The binder covers a patch of strands, helix faces and loops that mixes hydrophobic side chains with charged ones. The target is a bacterial phosphomevalonate dehydratase large subunit-like domain-containing protein, possibly just one domain of it, and the binder is a 123-residue nanobody.

Target sequence: MIRRSDMVILGSPHFSLAEFERLAPLVAGRRAHPRVKFLITSSRLMKEAAHEAGVLAPIVDFGARITLDTCILASPMLPAEIKTLMTNSAKYAYYAPSLLGSRVTFGSLADCVRSAIEGRVVRDDSIWQPTV

Starting nanobody: QVQLQESGGGLVQAGGSLRLSCAASERLEGLGQMGWFRQAPGREREFLAQINFFFDGTYYAESVKDRTTISRDNAKNTVYLEMNNLNADDTGIYFCAASDSLGLLPELKDIYWGQGTQVTVSS

This is the structural model for those sequences.
């Protein structure tokens, strides 16, 4: 069964400069599936640091939105149509089902990126196989 | 910083409609959202409606939702407010608002405001 991923959300709630630096090469030259909402929550300081480090452009070009909101999962602006979400944050994975009624998949940063590109939940459960 | 230019205000007869425009100095897709507030004489600024560019969603104040529509035109970087069945209580200055955040506009700190446009409803 192929599971859709309507949304990817990263940050807990503040995506760090180091996390931006890890994300940028994974998304460079790629684009998220048009169906997927890719959201990164962060602080103003960390977003500014990532901009100064030159890593925001490939992330924005990928289709990610960086927001300074801390309570977006509880916001009425989040569409009811968002039924599934994926995250690399244990905190978001823990709280999202109770706040949204959404199905939540926890995965690595790389899994979140691949899932966003393909528009479906993709998780590499093989710990013995190399990934590129 | 985004700059916002409202237009379409003026004198309207009771029972009529208002149609306001707000042109943004940046592409709407790069903003989080835009919306509208108003301020009647002697009253606090009141939220009316917002449209979210990331989630493609709208949200309306309960008091006006039955007669109000917010919409957008990406090609013109413009958001519109339409309100029907106006009465004297709708008189005031109407402000366009924008934010990079994705939450409810009245709860946010970092709001960019237009200059406002006067709407006056006569009997």

Every structure and binding outcome here is computed, with no measurement behind it. Numbering is sequential along each chain rather than by an antibody scheme, and residues belong to the binder unless marked as the target's.

Initially, the CDR1 backbone hydrogen-bonds to target Arg65, CDR2 lays aromatic rings against target Leu39 and the Pro76 to Pro79 loop, and CDR3 reaches target Arg44, Thr67 and Asp69. Each round modifies the template, meaning the best design so far.

## Round 1: F55S and S101K

Carrying F55S and S101K, the nanobody is predicted to bind far more weakly than the template. Phe55 in CDR2 rests on target Ile72, Leu78 and Pro79, while Ser101 in CDR3 only grazes the surface. The variant cannot be placed reliably, so lost hydrophobic cover and a poorly accommodated lysine are both only possibilities. Neither change is kept.

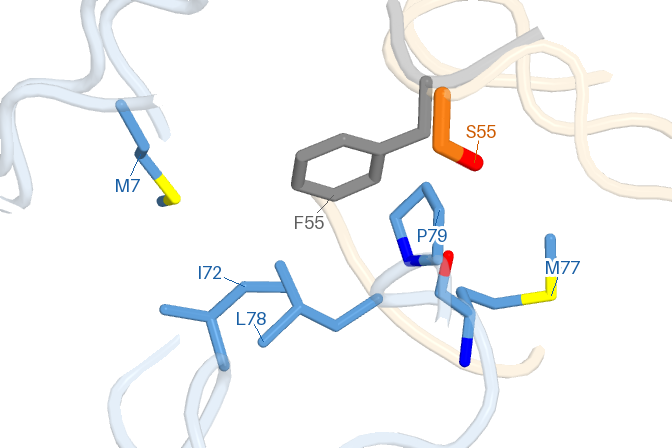
F55S overlaid on the template's pose, with the old side chain gray, the new one orange, and target Ile72, Leu78 and Pro79 among the residues in blue. In every panel, a dashed line is a polar contact in that particular model; some don't hold up in repeat predictions, and the text doesn't count them.

## Round 2: Y59F and G103V

Here's the takeaway for Y59F and G103V: predicted binding deteriorates sharply, and the template stays. Tyr59 in CDR2 lies against target Pro76 and Met77, and Gly103 in CDR3 skims target Asp69 and Met77. No dependable pose emerges. Valine may crowd or strain the loop, but its effect is not separated from losing the tyrosine hydroxyl.

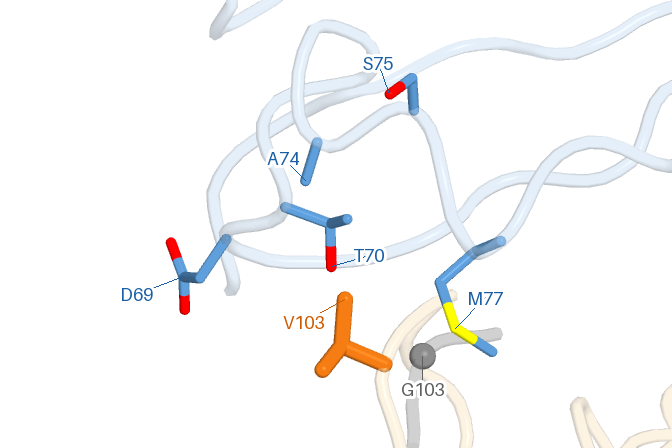
G103V with target Asp69, Thr70, Ser75 and Met77.

## Round 3: F54R and D100E

Were the binder to take on F54R and D100E, the expected result would be a large loss of binding. Phe54 in CDR2 contacts target Lys37, Leu39 and Arg65, and Asp100 in CDR3 has a backbone hydrogen bond with that arginine. The variant's placement is uncertain, but a new positive charge between two others is plausibly unwelcome. The pair is dropped.

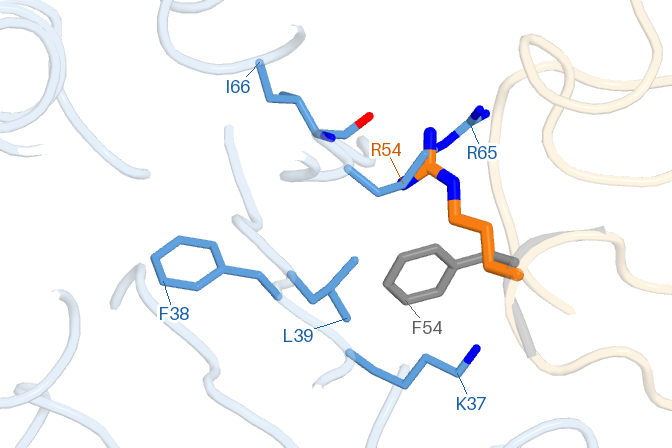
F54R overlaid on the template's pose, with target Lys37, Leu39 and Arg65.

## Round 4: F55I and D110Q

Should F55I and D110Q be made, recognition of the target is predicted to deteriorate severely. They remove the ring lying on target Leu78 and Pro79 and the CDR3 charge paired with target Arg44. Without a trustworthy pose, the cause remains unresolved. The template stands.

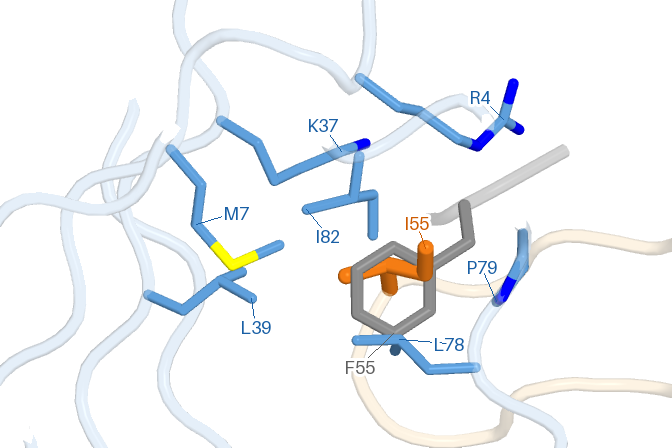
F55I with target Met7, Leu39, Leu78 and Pro79.

## Round 5: D56Q and G57R

Carrying D56Q and G57R in CDR2, the modelled complex appears more stable than the template's. Gln56 gives up the aspartate's salt bridge to target Lys37. Where Gly57 only brushed target Met77, Arg57 hydrogen-bonds to the backbone of target Leu78 and leans on target Pro79. This longer reach may outweigh the lost bridge, though neither change is tested alone. Both enter the template.

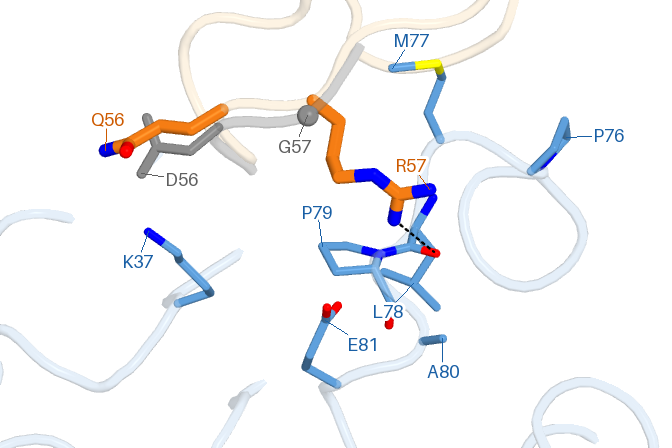
G57R and D56Q with target Lys37, Leu78, Pro79 and Glu81.

## Round 6: E29D and G30Y

With E29D and G30Y in CDR1, the nanobody is predicted to bind much like the template. Asp29 turns a glancing contact with target Arg65 into a salt bridge. Tyr30 shifts a backbone hydrogen bond from target Arg65 to Lys47 and covers target His51, Leu56 and Val60. Some CDR2 contacts disappear, perhaps offsetting these gains. The template is unchanged.

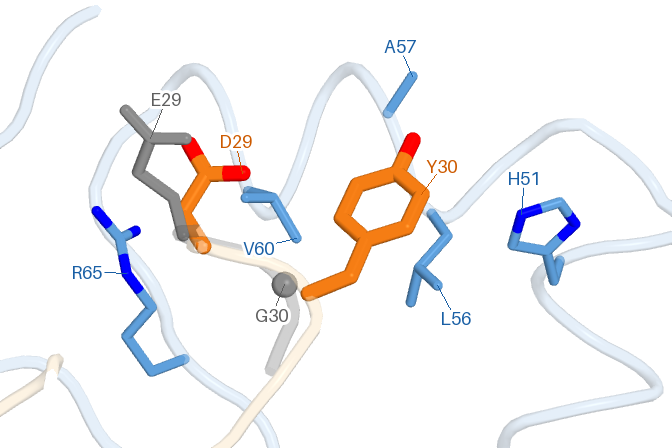
G30Y and E29D with target His51, Leu56, Val60 and Arg65, the old binder overlaid on the new pose.

## Round 7: G32L and D100E

The takeaway for G32L and D100E is that computed binding improves. Leu32 in CDR1 settles on target Arg65 and Thr67, where glycine offered little. Glu100 exchanges the backbone bond to target Arg65 for salt bridges with target Arg44 and Lys47 and a main-chain hydrogen bond with target Leu68. Its extra methylene plausibly brings the basic pair within reach. Both changes carry forward and share the credit.

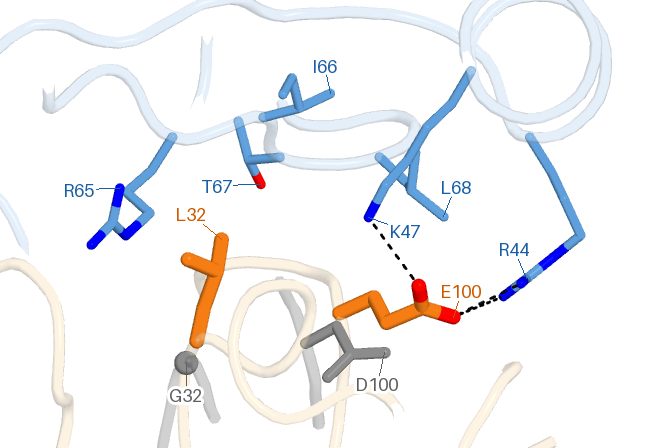
D100E and G32L with target Arg44, Lys47, Arg65, Thr67 and Leu68.

## Round 8: Y59F and D110V

Were the binder to adopt Y59F and D110V, predicted binding would be about the same. Phe59 keeps the contact with target Met77, suggesting that the hydroxyl is dispensable and G103V was the likelier problem in round 2. Val110 removes a negative charge near target Asp69 but scarcely reaches target Arg44. Neither is retained.

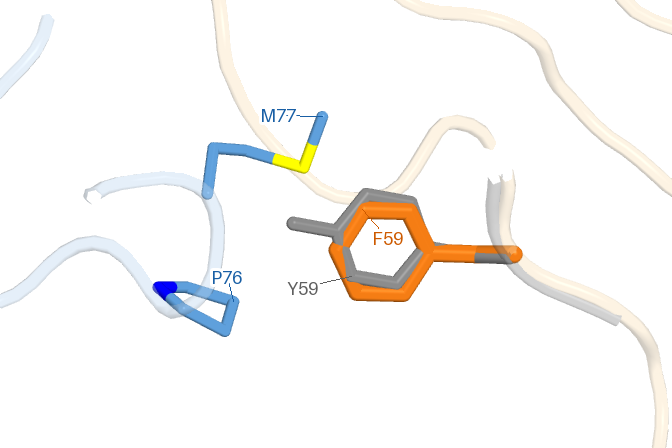
Y59F with target Pro76 and Met77.

## Round 9: F54L and E100Y

Should F54L and E100Y be made, recognition is expected to fall steeply. Leu54 loses the contact with target Phe38 and the backbone bond to target Lys37. Tyr100 still pairs with the main chain of target Leu68 but cannot form salt bridges to target Arg44 and Lys47. Either loss could matter, and both changes are discarded.

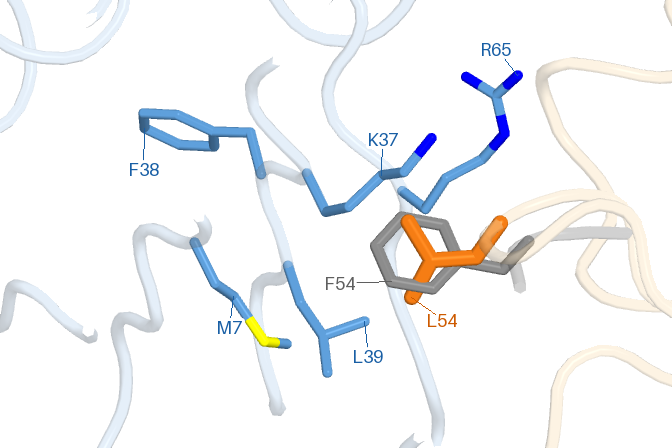
F54L with target Lys37, Phe38, Leu39 and Arg65.

## Round 10: E29D and L32I

Carrying E29D and L32I, the computed complex appears less stable than the template's. Position 29 trades target Val60 for a salt bridge with target Arg65, while position 32 moves from that arginine to target Ile66. Leu102 also leaves target Leu39. Isoleucine's branching near the backbone may fit less well. The template stays.

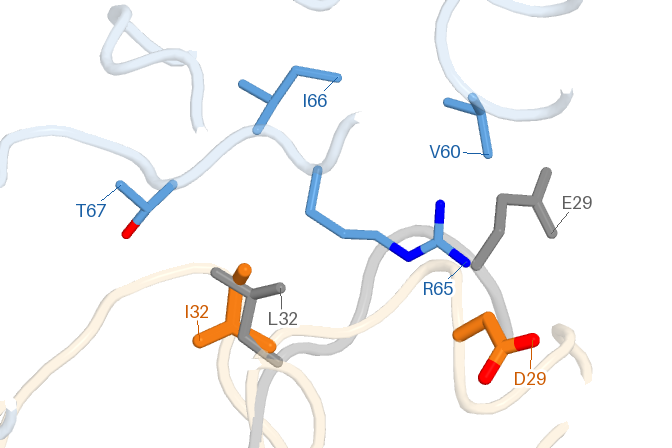
L32I and E29D with target Val60, Arg65, Ile66 and Thr67.

## Round 11: L28I and G30Y

Carrying L28I and G30Y, the nanobody is predicted to be a stronger binder than the template. Position 28 makes no lasting contact either way. Gly30 hardly met target Lys47, whereas Tyr30 spreads over target Lys47, His51, Leu56 and Val60 and hydrogen-bonds to the histidine. Arg27 also engages target Glu48 and His51. The contacts point to tyrosine, although Ile28 could help indirectly. Both join the template.

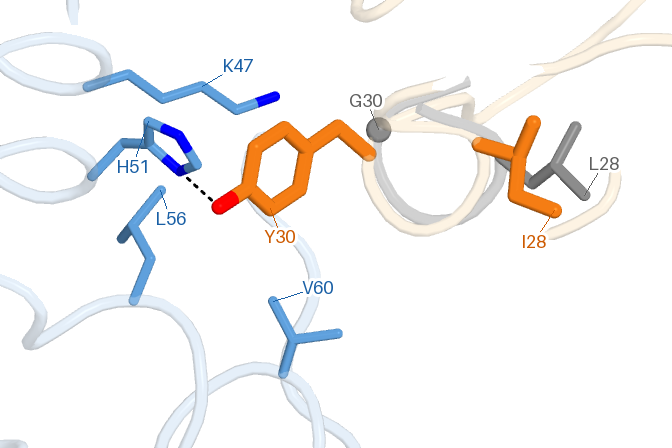
G30Y and L28I with target Lys47, His51, Leu56 and Val60.

## Round 12: E26N and E29D

Here's the takeaway for E26N and E29D: modelled binding holds steady. Position 26 in CDR1 has no persistent target contact before or after, and Asp29 touches target Val60 as glutamate did. With little altered at the interface, the template remains.

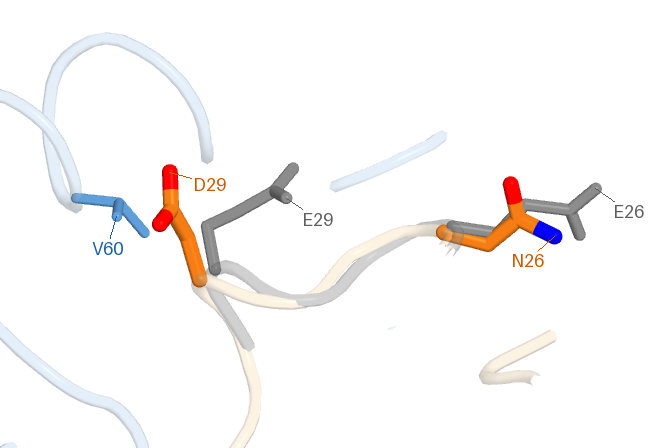
E29D and E26N with target Val60.

## Round 13: E29D and K109G

Were the binder to take on E29D and K109G, a loss of binding would be expected. Asp29 adds a salt bridge to target Arg65, while Arg27 leaves target Glu48 and His51 for target Asp61. Position 109 has no stable contact in either form, though glycine might loosen CDR3. The pair is set aside.

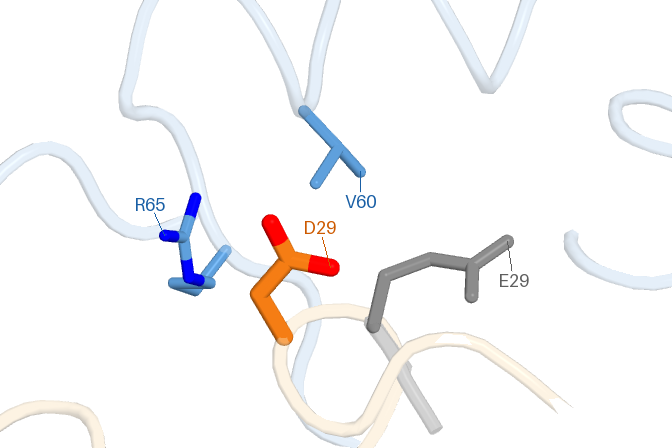
E29D with target Val60 and Arg65.

## Round 14: E26N and L104F

Should E26N and L104F be made, predicted recognition will continue essentially unaltered. Position 26 again goes without a partner. In CDR3, Phe104 touches target Met77 more lightly than leucine did, while Phe55 and Leu102 pick up target Ile72, possibly compensating. Neither change is kept.

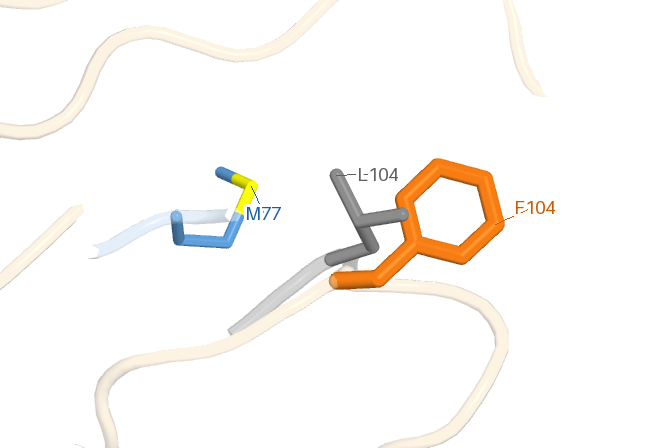
L104F with target Met77.

## Round 15: E29D and L108S

With E29D and L108S, the modelled complex looks less stable than the template's. Asp29 largely withdraws from target Val60, and Arg27 loses target His51. Neither Leu108 nor Ser108 holds a target contact here, so direct contacts cannot explain any part this CDR3 change plays. The template stands.

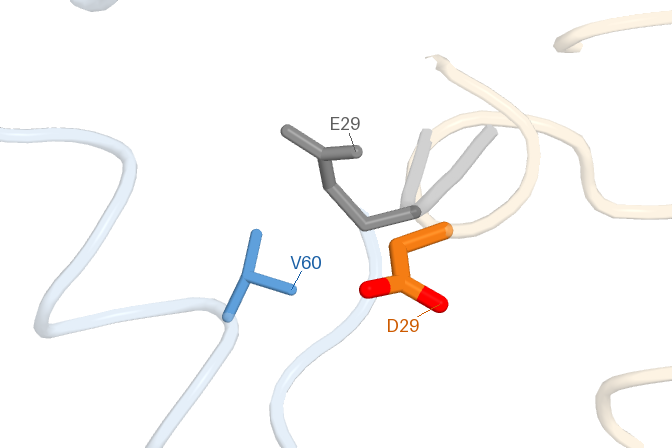
E29D with target Val60.

## Round 16: Y30M and S101G

Carrying Y30M and S101G, the nanobody is predicted to be a much weaker binder. Of the tyrosine's partners, Met30 retains only target Val60, and Gly101 loses the serine's hydrogen bond to the backbone of target Leu68. CDR1 and CDR3 probably both lose support. The changes are dropped.

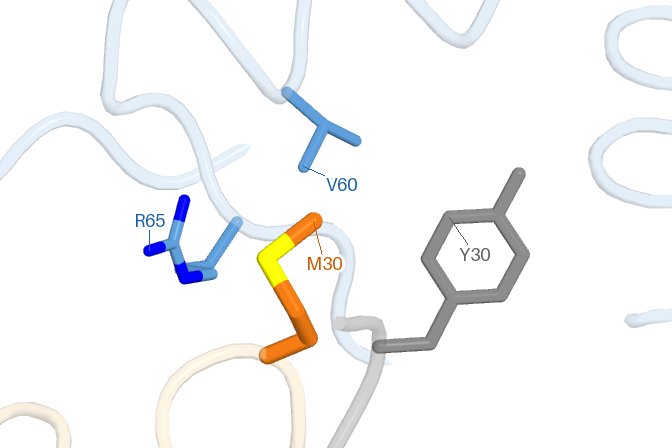
Y30M with target Val60 and Arg65, the old binder overlaid on the new pose.

## Round 17: R27L and L32N

The takeaway for R27L and L32N is that computed binding deteriorates greatly. Leu27 loses the arginine's contacts with target Glu48 and His51. Asn32 replaces packing against target Arg65 and Thr67 with a hydrogen bond to the backbone of target Ile66, perhaps a poor exchange. Tyr30 and Glu100 also lose hydrogen bonds. Neither change is adopted.

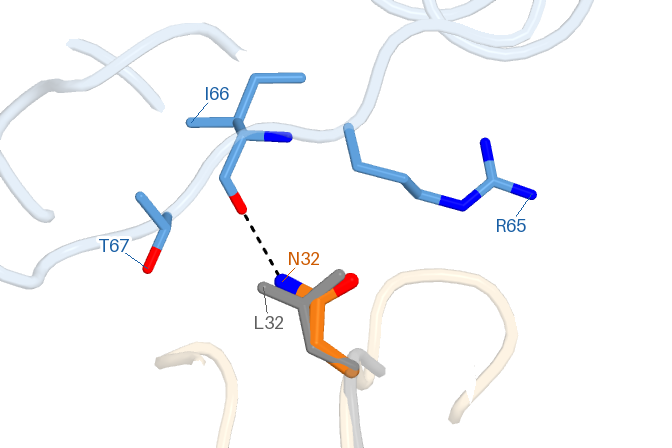
L32N with target Arg65, Ile66 and Thr67.

## What the target wants

The best design is the round 11 template, carrying L28I, G30Y, G32L, D56Q, G57R and D100E. It is predicted to bind far better than the start, with a confidently modelled interface.

Final nanobody: QVQLQESGGGLVQAGGSLRLSCAASERIEYLLQMGWFRQAPGREREFLAQINFFFQRTYYAESVKDRTTISRDNAKNTVYLEMNNLNADDTGIYFCAASESLGLLPELKDIYWGQGTQVTVSS

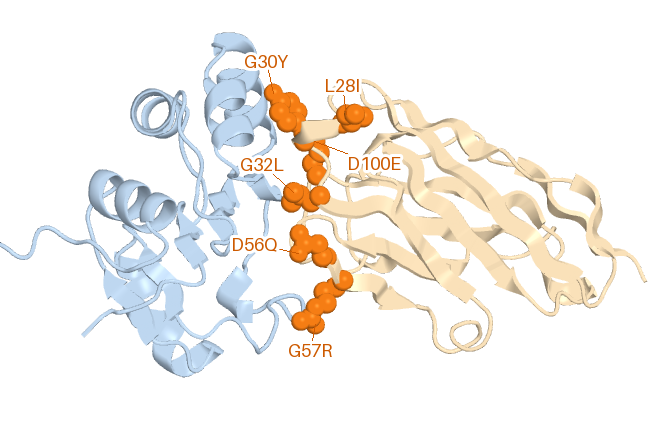
The final complex, with the target pale blue, the binder pale orange and the side chains that differ from the start as orange spheres.

Because the changes come in pairs, preferences at single positions are inferences. In CDR1, the predictions favor arginine at 27 beside target Glu48, tyrosine at 30 across the helical patch around target His51, and leucine at 32 over target Arg65 and Thr67.

In CDR2, they favor phenylalanines at 54 and 55, against target Lys37 to Leu39 and target Met77 to Pro79 respectively. Arginine at 57 reaches target Pro79 and Glu81, and either tyrosine or phenylalanine appears to serve at 59.

In CDR3, they favor glutamate at 100 for target Arg44 and Lys47, serine at 101 for the backbone of target Leu68, and glycine at 103. Leu102, never varied, supplies hydrophobic contact with target Leu39 and Thr67.

The predictions argue against replacing the rings at 30, 54 and 55, removing the charges at 27 and 100, or putting isoleucine or asparagine at 32. No pair that shortens Glu29 to aspartate improves predicted binding, even with a new salt bridge, so an added contact has to be weighed against those it displaces.